A nanobody against a DUF4286 family protein from Porphyromonas gingivalis

One lysine stands out on this target, a DUF4286 family protein from Porphyromonas gingivalis. It projects from a helix otherwise rich in small and nonpolar residues, and it meets the nanobody through packing, a hydrogen bond and a salt bridge at once. Every binding effect described here, like every structure, is computed rather than measured.

The target sequence: MVLYNITWVTEAAVEETLIDYLRSTFIPSVVSDGSMHSPALHRIEKGAQEEGVSLALHFFADQSTDIDEYWCGPGAKHIATLIGKFGNRVMGFATTMRRIEL

The starting nanobody, numbered sequentially rather than by an antibody scheme: QVQLQESGGGLVQAGGSLRLSCAASGTTEGISLTGWYRQAPGKEREFVAAILSNGFTLYADSVKGRFTISRDNAKNTVYLQMNSLKPEDTAVYYCAVLLSDGGRLIGPSYWGQGTQVTVSS

Predicted complex (target, then binder):
């Protein structure tokens, strides 16, 4: 079981539009492709003086090779579409994590 | 810094063809994706086509089968061959690059100034 996290970074003025887009378009499109499942979206809490918004978007995949094949291939279409809508106002940082059984 | 210069736009009759070019200059290391986007008056900018650093190509459903993206690495130039053009393809076409670190960073994008494509009926 492998987790794929994208931390989306944006300015406060864009946050609601980005969340609406992720909920209505990005997440459903990614899940419907069949390689990623169990999405979760969280706002990363910041200190009172910190600027900007960070959102953690999680997906699960069965194997890490599924993640690489998807996001360096067909999944990149959804990234490209998101970048087209938001331009430089939104950036992301992706992290792949392997589950350690407890 | 990356600078992008689009060219190849113009006026063409429906059913015609155009080839757009996007020449990149400056610091081009770390480009994960080079893409074409378009914006018609009163509409949001939409994705058209992209080529990844690994050579994988992506197309919007509305252009699949009609448009072909390709890359000449020696010239740092990406091309969009547009065939069977329709009036609804009329838009300003923008080239953009997405920087990444190892293919997993969805970093800053850089955008060209755009080139006008007009398809008359």
């Amino acid at each position: 079981m492998v987790l794929y996290n994208i931390t989306w970074v944006t300015e406060a003025a864009v946050e609601e539009t980005l969340i609406d887009y992720l909920r209505s378009t990005f997440i459903p499109s990614v899940v419907s492709d069949g390689s990623m499942h169990s999405p979760a979206l969280h706002r990363i809490e910041k200190g009172a003086q910190e600027e900007g918004v960070s959102l953690a978007l999680h997906f699960f995949a069965d194997q890490s090779t599924d993640i690489d094949e998807y996001w360096c291939g067909p999944g990149a279409k959804h990234i490209a579409t998101l970048i087209g809508k938001f331009g430089n106002r939104v950036m992301g940082f992706a992290t792949t994590m392997r589950r350690i059984e407890l | 810094q990356v600078q992008l210069q689009e060219s190849g736009g113009g006026l063409v009759q429906a059913g015609g063809s155009l080839r757009l070019s996007c020449a990149a200059s400056g610091t081009t290391e770390g480009i994960s994706l080079t893409g074409w986007y378009r914006q018609a008056p009163g509409k949001e900018r939409e994705f058209v086509a992209a080529i990844l650093s690994n050579g994988f190509t992506l197309y919007a459903d509305s252009v699949k089968g009609r448009f072909t993206i390709s890359r000449d690495n020696a010239k740092n130039t990406v091309y969009l061959q547009m065939n069977s053009l329709k009036p609804e393809d009329t838009a300003v076409y923008y080239c953009a690059v997405l920087l990444s670190d190892g293919g997993r960073l969805i970093g800053p994008s850089y955008w060209g100034q755009g080139t006008q494509v007009t398809v008359s009926s």

The lysine is the target's Lys77. The binder's framework and CDR2 cover its helix, from Cys72 to Lys85, while CDR3 runs beside the target strand holding Met91 to Ala94. All mutations are in the binder, and each mutant is compared with the baseline, the best design so far.

The first mutant is Leu33Tyr, in CDR1, where the leucine only grazes the target's Ala76 and Ala80. With Leu33Tyr in place, predicted binding falls sharply. The tyrosine packs on Ala80, but the binder's Asn54 loses its hydrogen bond to the target's Cys72 backbone, and Phe56 leaves the target's Pro74. The large ring probably pushes CDR2 out of position.

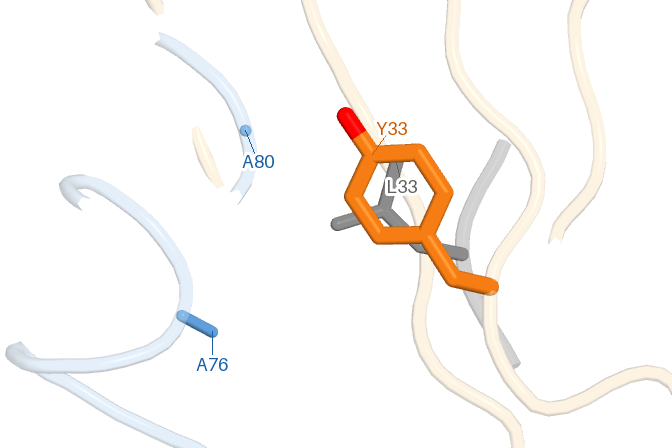
Leu33Tyr beside the target's Ala76 and Ala80, with the old side chain gray, the new one orange and target residues blue. Here and below, any dashes link polar atoms that lie close in one sampled model; only those that persist from model to model count as bonds in the text.

Arg104Tyr changes a CDR3 residue whose backbone hydrogen-bonds to that of the target's Ala94. The mutant is likely a better binder and becomes the baseline. Tyr104 packs on the target's Phe93, Gly103 takes over the Ala94 bond, and Leu105 reaches the target's Ile6. An aromatic ring seems to suit this nonpolar strand better than a charged group.

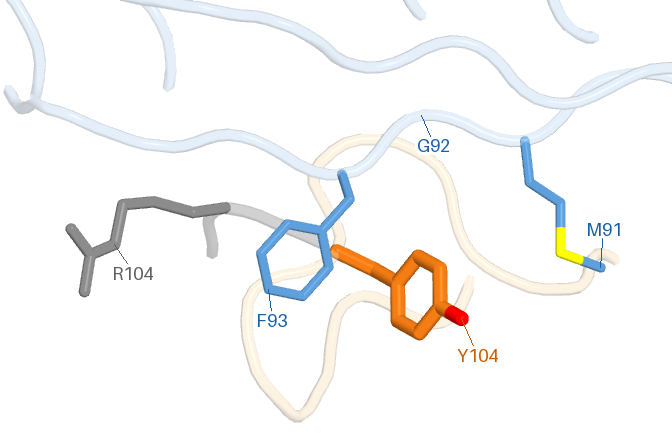
Arg104Tyr near the target's Met91, Gly92 and Phe93, with the old binder laid onto the new pose.

Leu33Ser, Asn54Arg, Gly103Arg and Leu105Val come together. On the target, Leu33 touches Ala80, Asn54 and Gly103 bond to the backbone of Cys72 and Ala94 respectively, and Leu105 packs on Ile6, Trp71 and Ile79 while bonding to Gly92. If these mutations are made, binding is likely to be far poorer. No reliable complex emerges, so none can be singled out, although smaller side chains may leave gaps and arginines may crowd the backbone bonds.

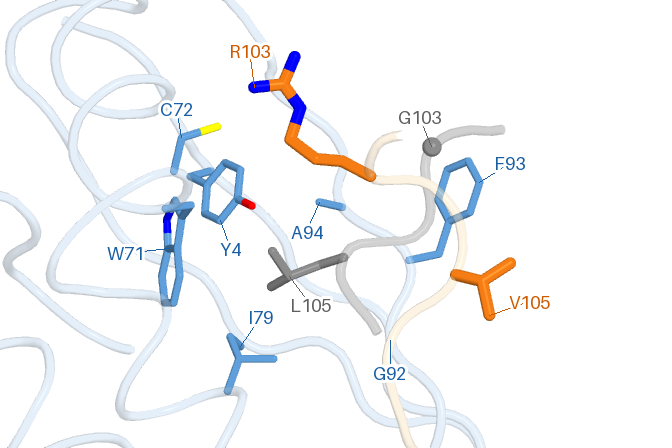
Leu105Val and Gly103Arg laid onto the earlier pose, near the target's Trp71, Ile79, Gly92 and Ala94.

Phe56Leu removes a ring lying on the target's Gly73 and Pro74, and Leu98Trp enlarges the residue against its Ile83. If both go ahead, the baseline is expected to remain much the better binder. The mutant's placement is uncertain. Either the loss of a flat surface or the bulk of tryptophan could be responsible.

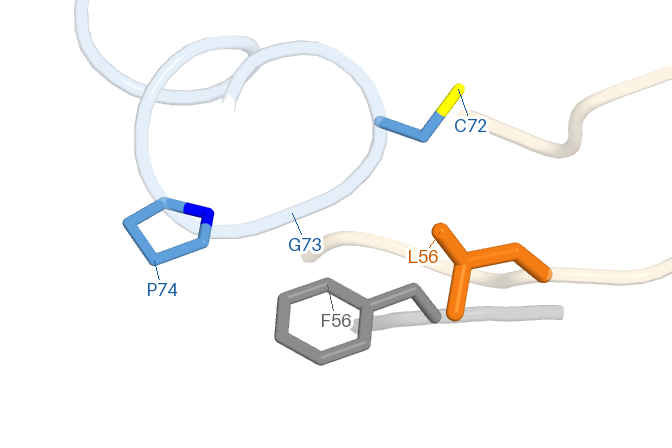
Phe56Leu beside the target's Cys72, Gly73 and Pro74.

Gly102Leu and Pro108Tyr alter a glycine that brushes the target's Phe93 and a proline packed on its Met91. For this binder, the pair is predicted to hinder binding severely, and no dependable arrangement is found. Glycine and proline both have unusual backbone preferences, so replacing them may reshape CDR3.

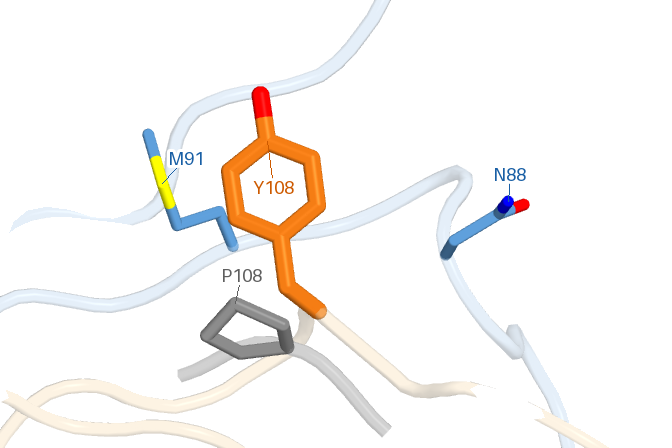
Pro108Tyr near the target's Asn88 and Met91.

Leu98Val shortens the side chain that rests on the target's Ile83. In silico, it should lower affinity. Valine still reaches Ile83, while the binder's Phe56 loses the target's Pro74. The shorter branch may fit less snugly, but the contacts do not clearly explain the drop.

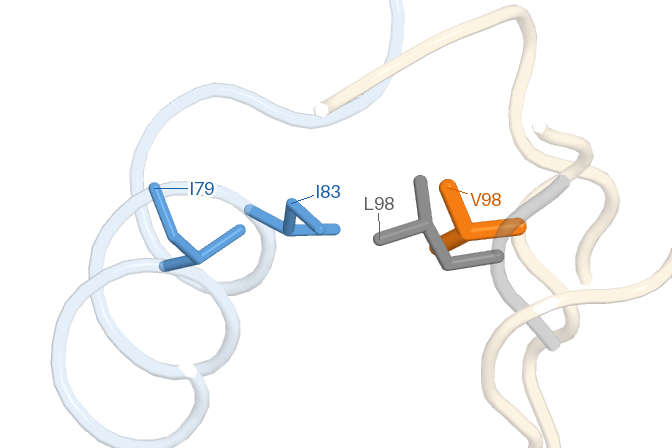
Leu98Val near the target's Ile79 and Ile83.

Ile106Gln and Ser109Gln are combined. The isoleucine packs on the target's Trp8, Ile79 and Met91 and pairs with the Gly92 backbone, while the serine hydrogen-bonds to the target's Asn88. With both glutamines in place, computed binding falls steeply. The model cannot settle on a complex. Burying an amide among hydrocarbons is a plausible cost, though the longer residue at 109 may contribute.

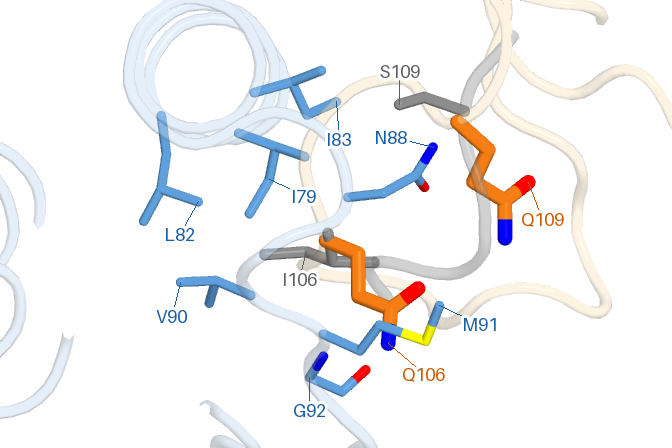
Ile106Gln and Ser109Gln laid onto the earlier pose, near the target's Ile79, Asn88, Met91 and Gly92.

Leu98Asp and Tyr104Arg put charges where the binder touches the target's Ile83 and Phe93. This mutant is likely a far poorer binder, and its docking is unresolved. The starting design accommodates Arg104, so suspicion falls more on the aspartate, which would have to shed water to sit against isoleucine.

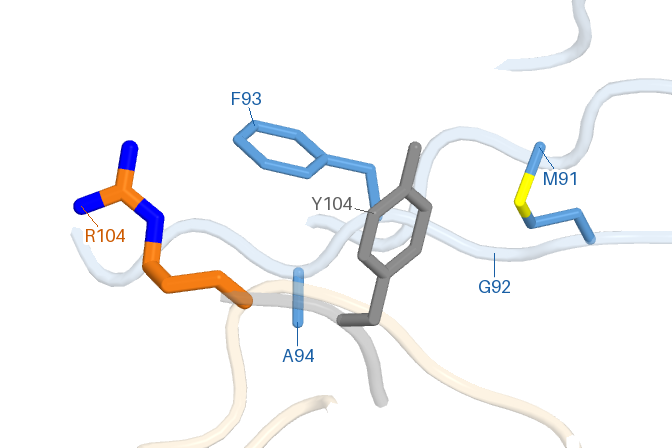
Tyr104Arg along the target's strand from Met91 to Ala94.

Ile106Glu changes only the residue lying among the target's Trp8, Ile79 and Met91. If it is made, binding is likely to be much poorer. Again there is no trustworthy complex. A carboxylate finds no counter-charge among these partners, which suggests, in line with the glutamine mutant, that the patch needs nonpolar cover.

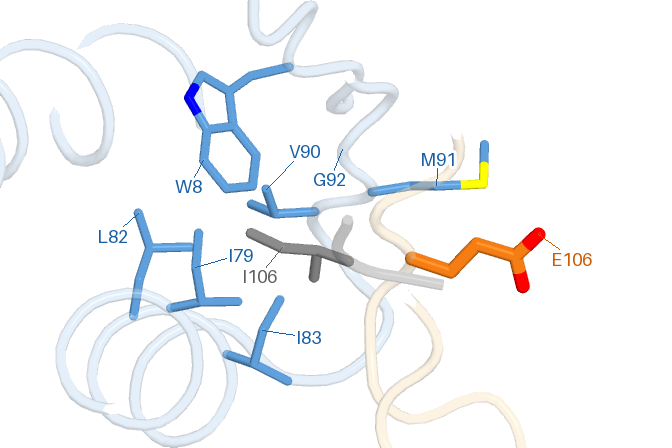
Ile106Glu near the target's Trp8, Ile79, Met91 and Gly92.

Leu52Ile and Phe56Ser both lie in CDR2, where the leucine touches the target's Cys72 and Ala76 and the phenylalanine covers Gly73 and Pro74. If they go ahead, the baseline is predicted to stay the better binder. Ile52 keeps only Cys72, Ser56 hardly reaches the target, and Asn54 loses its hydrogen bond. Small gains elsewhere apparently cannot offset the thinner coverage of the helix.

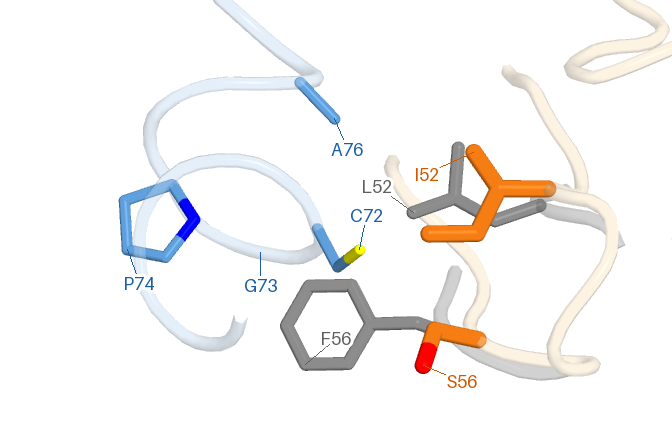
Leu52Ile and Phe56Ser near the target's Cys72, Gly73, Pro74 and Ala76.

Leu58Thr, at a residue packed on the target's Ala76 and Lys77, is paired with Leu98Val, opposite its Ile83. For this binder, the combination is predicted to be roughly binding-neutral, and the baseline stays. Thr58 keeps Lys77 and Val98 keeps Ile83, while CDR3 loses some backbone bonds. Since Leu98Val alone is unfavorable, the threonine may be compensating.

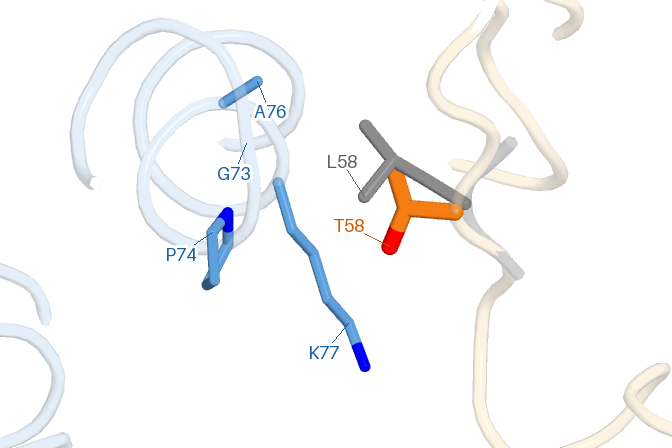
Leu58Thr near the target's Ala76 and Lys77.

Leu33Ile and Gly107Pro change the contact with the target's Ala80 and a glycine that skims its Asn88 and Met91. In silico, they should lower affinity greatly. No convincing complex forms. Proline restricts the backbone and lacks an amide hydrogen, which could disturb pairing with the target strand, but the isoleucine may share the blame.

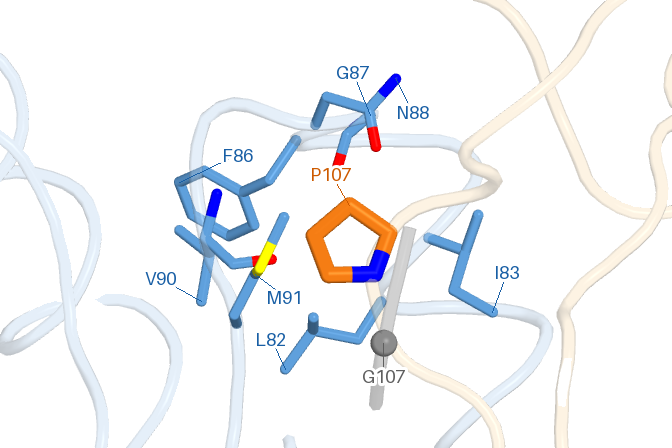
Gly107Pro laid onto the earlier pose, near the target's Ile83, Asn88 and Met91.

Phe56Tyr adds a hydroxyl to the ring over the target's Gly73 and Pro74, and Gly107Phe replaces the glycine near its Asn88 and Met91. With both in place, predicted binding rises, and this mutant becomes the baseline. Tyr56 keeps the old contacts. Phe107 packs on Met91 and Gly92 and pairs with the Gly92 backbone, while the binder's Ile106 loosens its hold and Tyr104 leaves Phe93. CDR3 appears to shift along the strand, which may explain the gain, though neither mutation is tested alone.

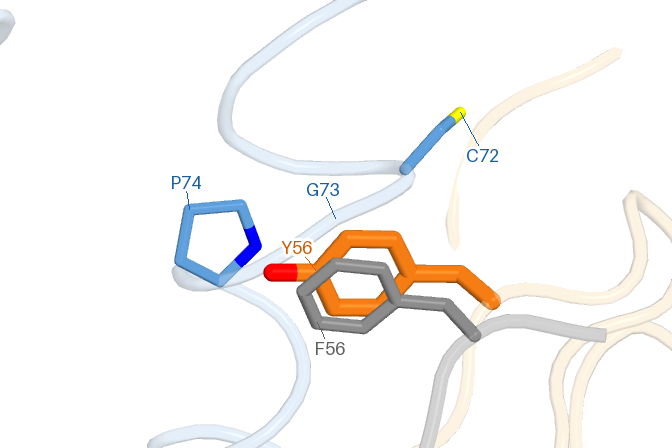
Phe56Tyr beside the target's Cys72, Gly73 and Pro74.

Leu58Thr, Ser100Lys, Ile106Leu and Pro108Lys come next. On the target, Leu58 touches Ala76 and Lys77, Ser100 has no stable partner, Ile106 now only brushes Gly92 to Ala94, and Pro108 packs on Met91. The mutant is likely a better binder, and all four mutations enter the baseline. Thr58 retains Lys77, Lys100 stays free, and Leu106 packs on Phe93. Lys108 still packs on Met91, presumably through its hydrocarbon stem. The added nonpolar contact at 106 may help, but the credit cannot be divided.

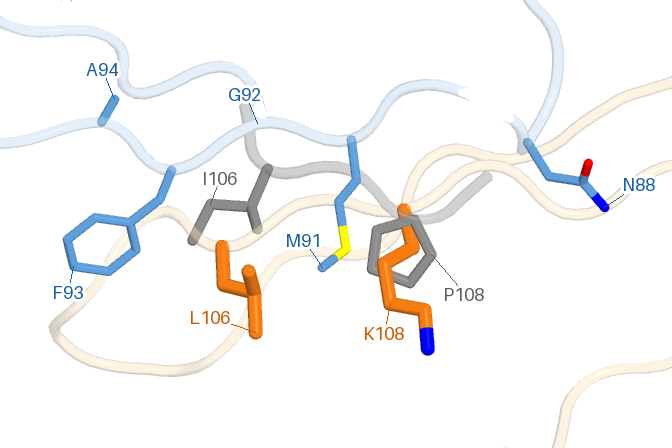
Ile106Leu and Pro108Lys near the target's Met91, Gly92, Phe93 and Ala94.

Tyr59Glu changes a residue whose backbone hydrogen-bonds to the target's Lys77. If it is made, binding is likely to be comparable, and the baseline keeps its tyrosine. Glu59 makes the same bond and no salt bridge, so the side chain probably matters little here.

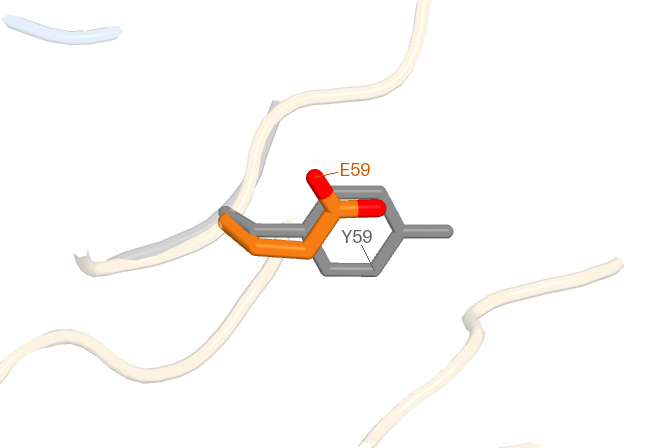
Tyr59Glu, with no target residue close enough to be drawn.

Ser109Leu removes a hydroxyl that bonds to the backbone of the target's Gly87 and Asn88. If it goes ahead, the baseline is expected to be the better binder. Leu109 packs on the target's Ile83, but the binder's Trp111 loses that contact, and Arg45 loses its bond to the target's Gly84. The leucine seems to give up hydrogen bonds for a surface that was already covered.

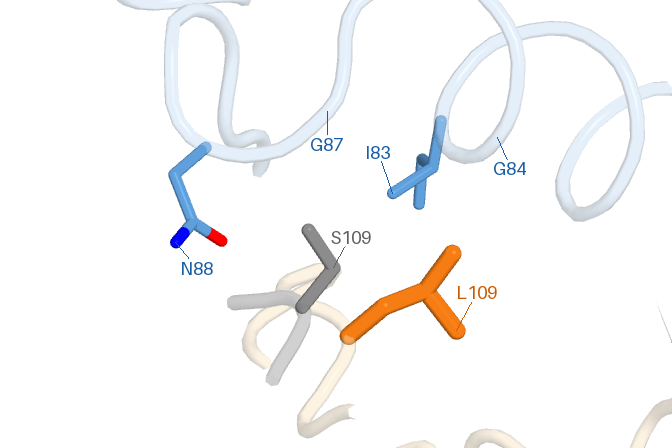
Ser109Leu near the target's Ile83, Gly84, Gly87 and Asn88.

The best design overall carries Phe56Tyr, Leu58Thr, Ser100Lys, Arg104Tyr, Ile106Leu, Gly107Phe and Pro108Lys. It is predicted to bind far better than the starting nanobody, with a confidently modelled interface.

Its sequence: QVQLQESGGGLVQAGGSLRLSCAASGTTEGISLTGWYRQAPGKEREFVAAILSNGYTTYADSVKGRFTISRDNAKNTVYLQMNSLKPEDTAVYYCAVLLKDGGYLLFKSYWGQGTQVTVSS

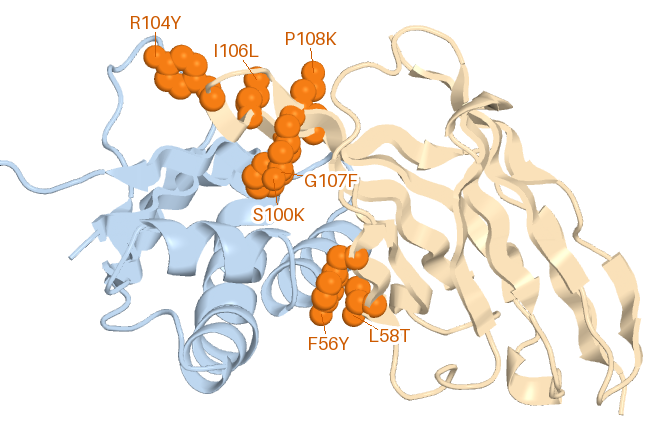
The final complex, with the target pale blue, the binder pale orange and side chains that differ from the start as orange spheres.

Along the target strand, the predictions favor a CDR3 that pairs backbone to backbone and presents nonpolar side chains. In the best design, Tyr104 and Leu106 cover the target's Phe93, Leu105 bonds to Ala94, and Phe107 bonds to Gly92 while packing on Trp8 and Ile79, the patch once covered by Ile106. A small hydrogen-bonding residue at 109 suits the target's loop at Gly87 and Asn88.

Along the helix, they favor an aromatic ring at binder position 56 over Gly73 and Pro74, and leucine at 33 and 98 against Ala80 and Ile83. The framework supplies packing from Tyr37, Phe47 and Trp111, and salt bridges from Asp61 to the target's Lys77 and from Glu44 to its Lys85, though no mutant tests these residues. The changes to avoid, on these predictions, are polar or charged groups facing Trp8, Ile79 or Ile83, a bulky ring at 33, leucine at 109 and, less certainly, proline at 107.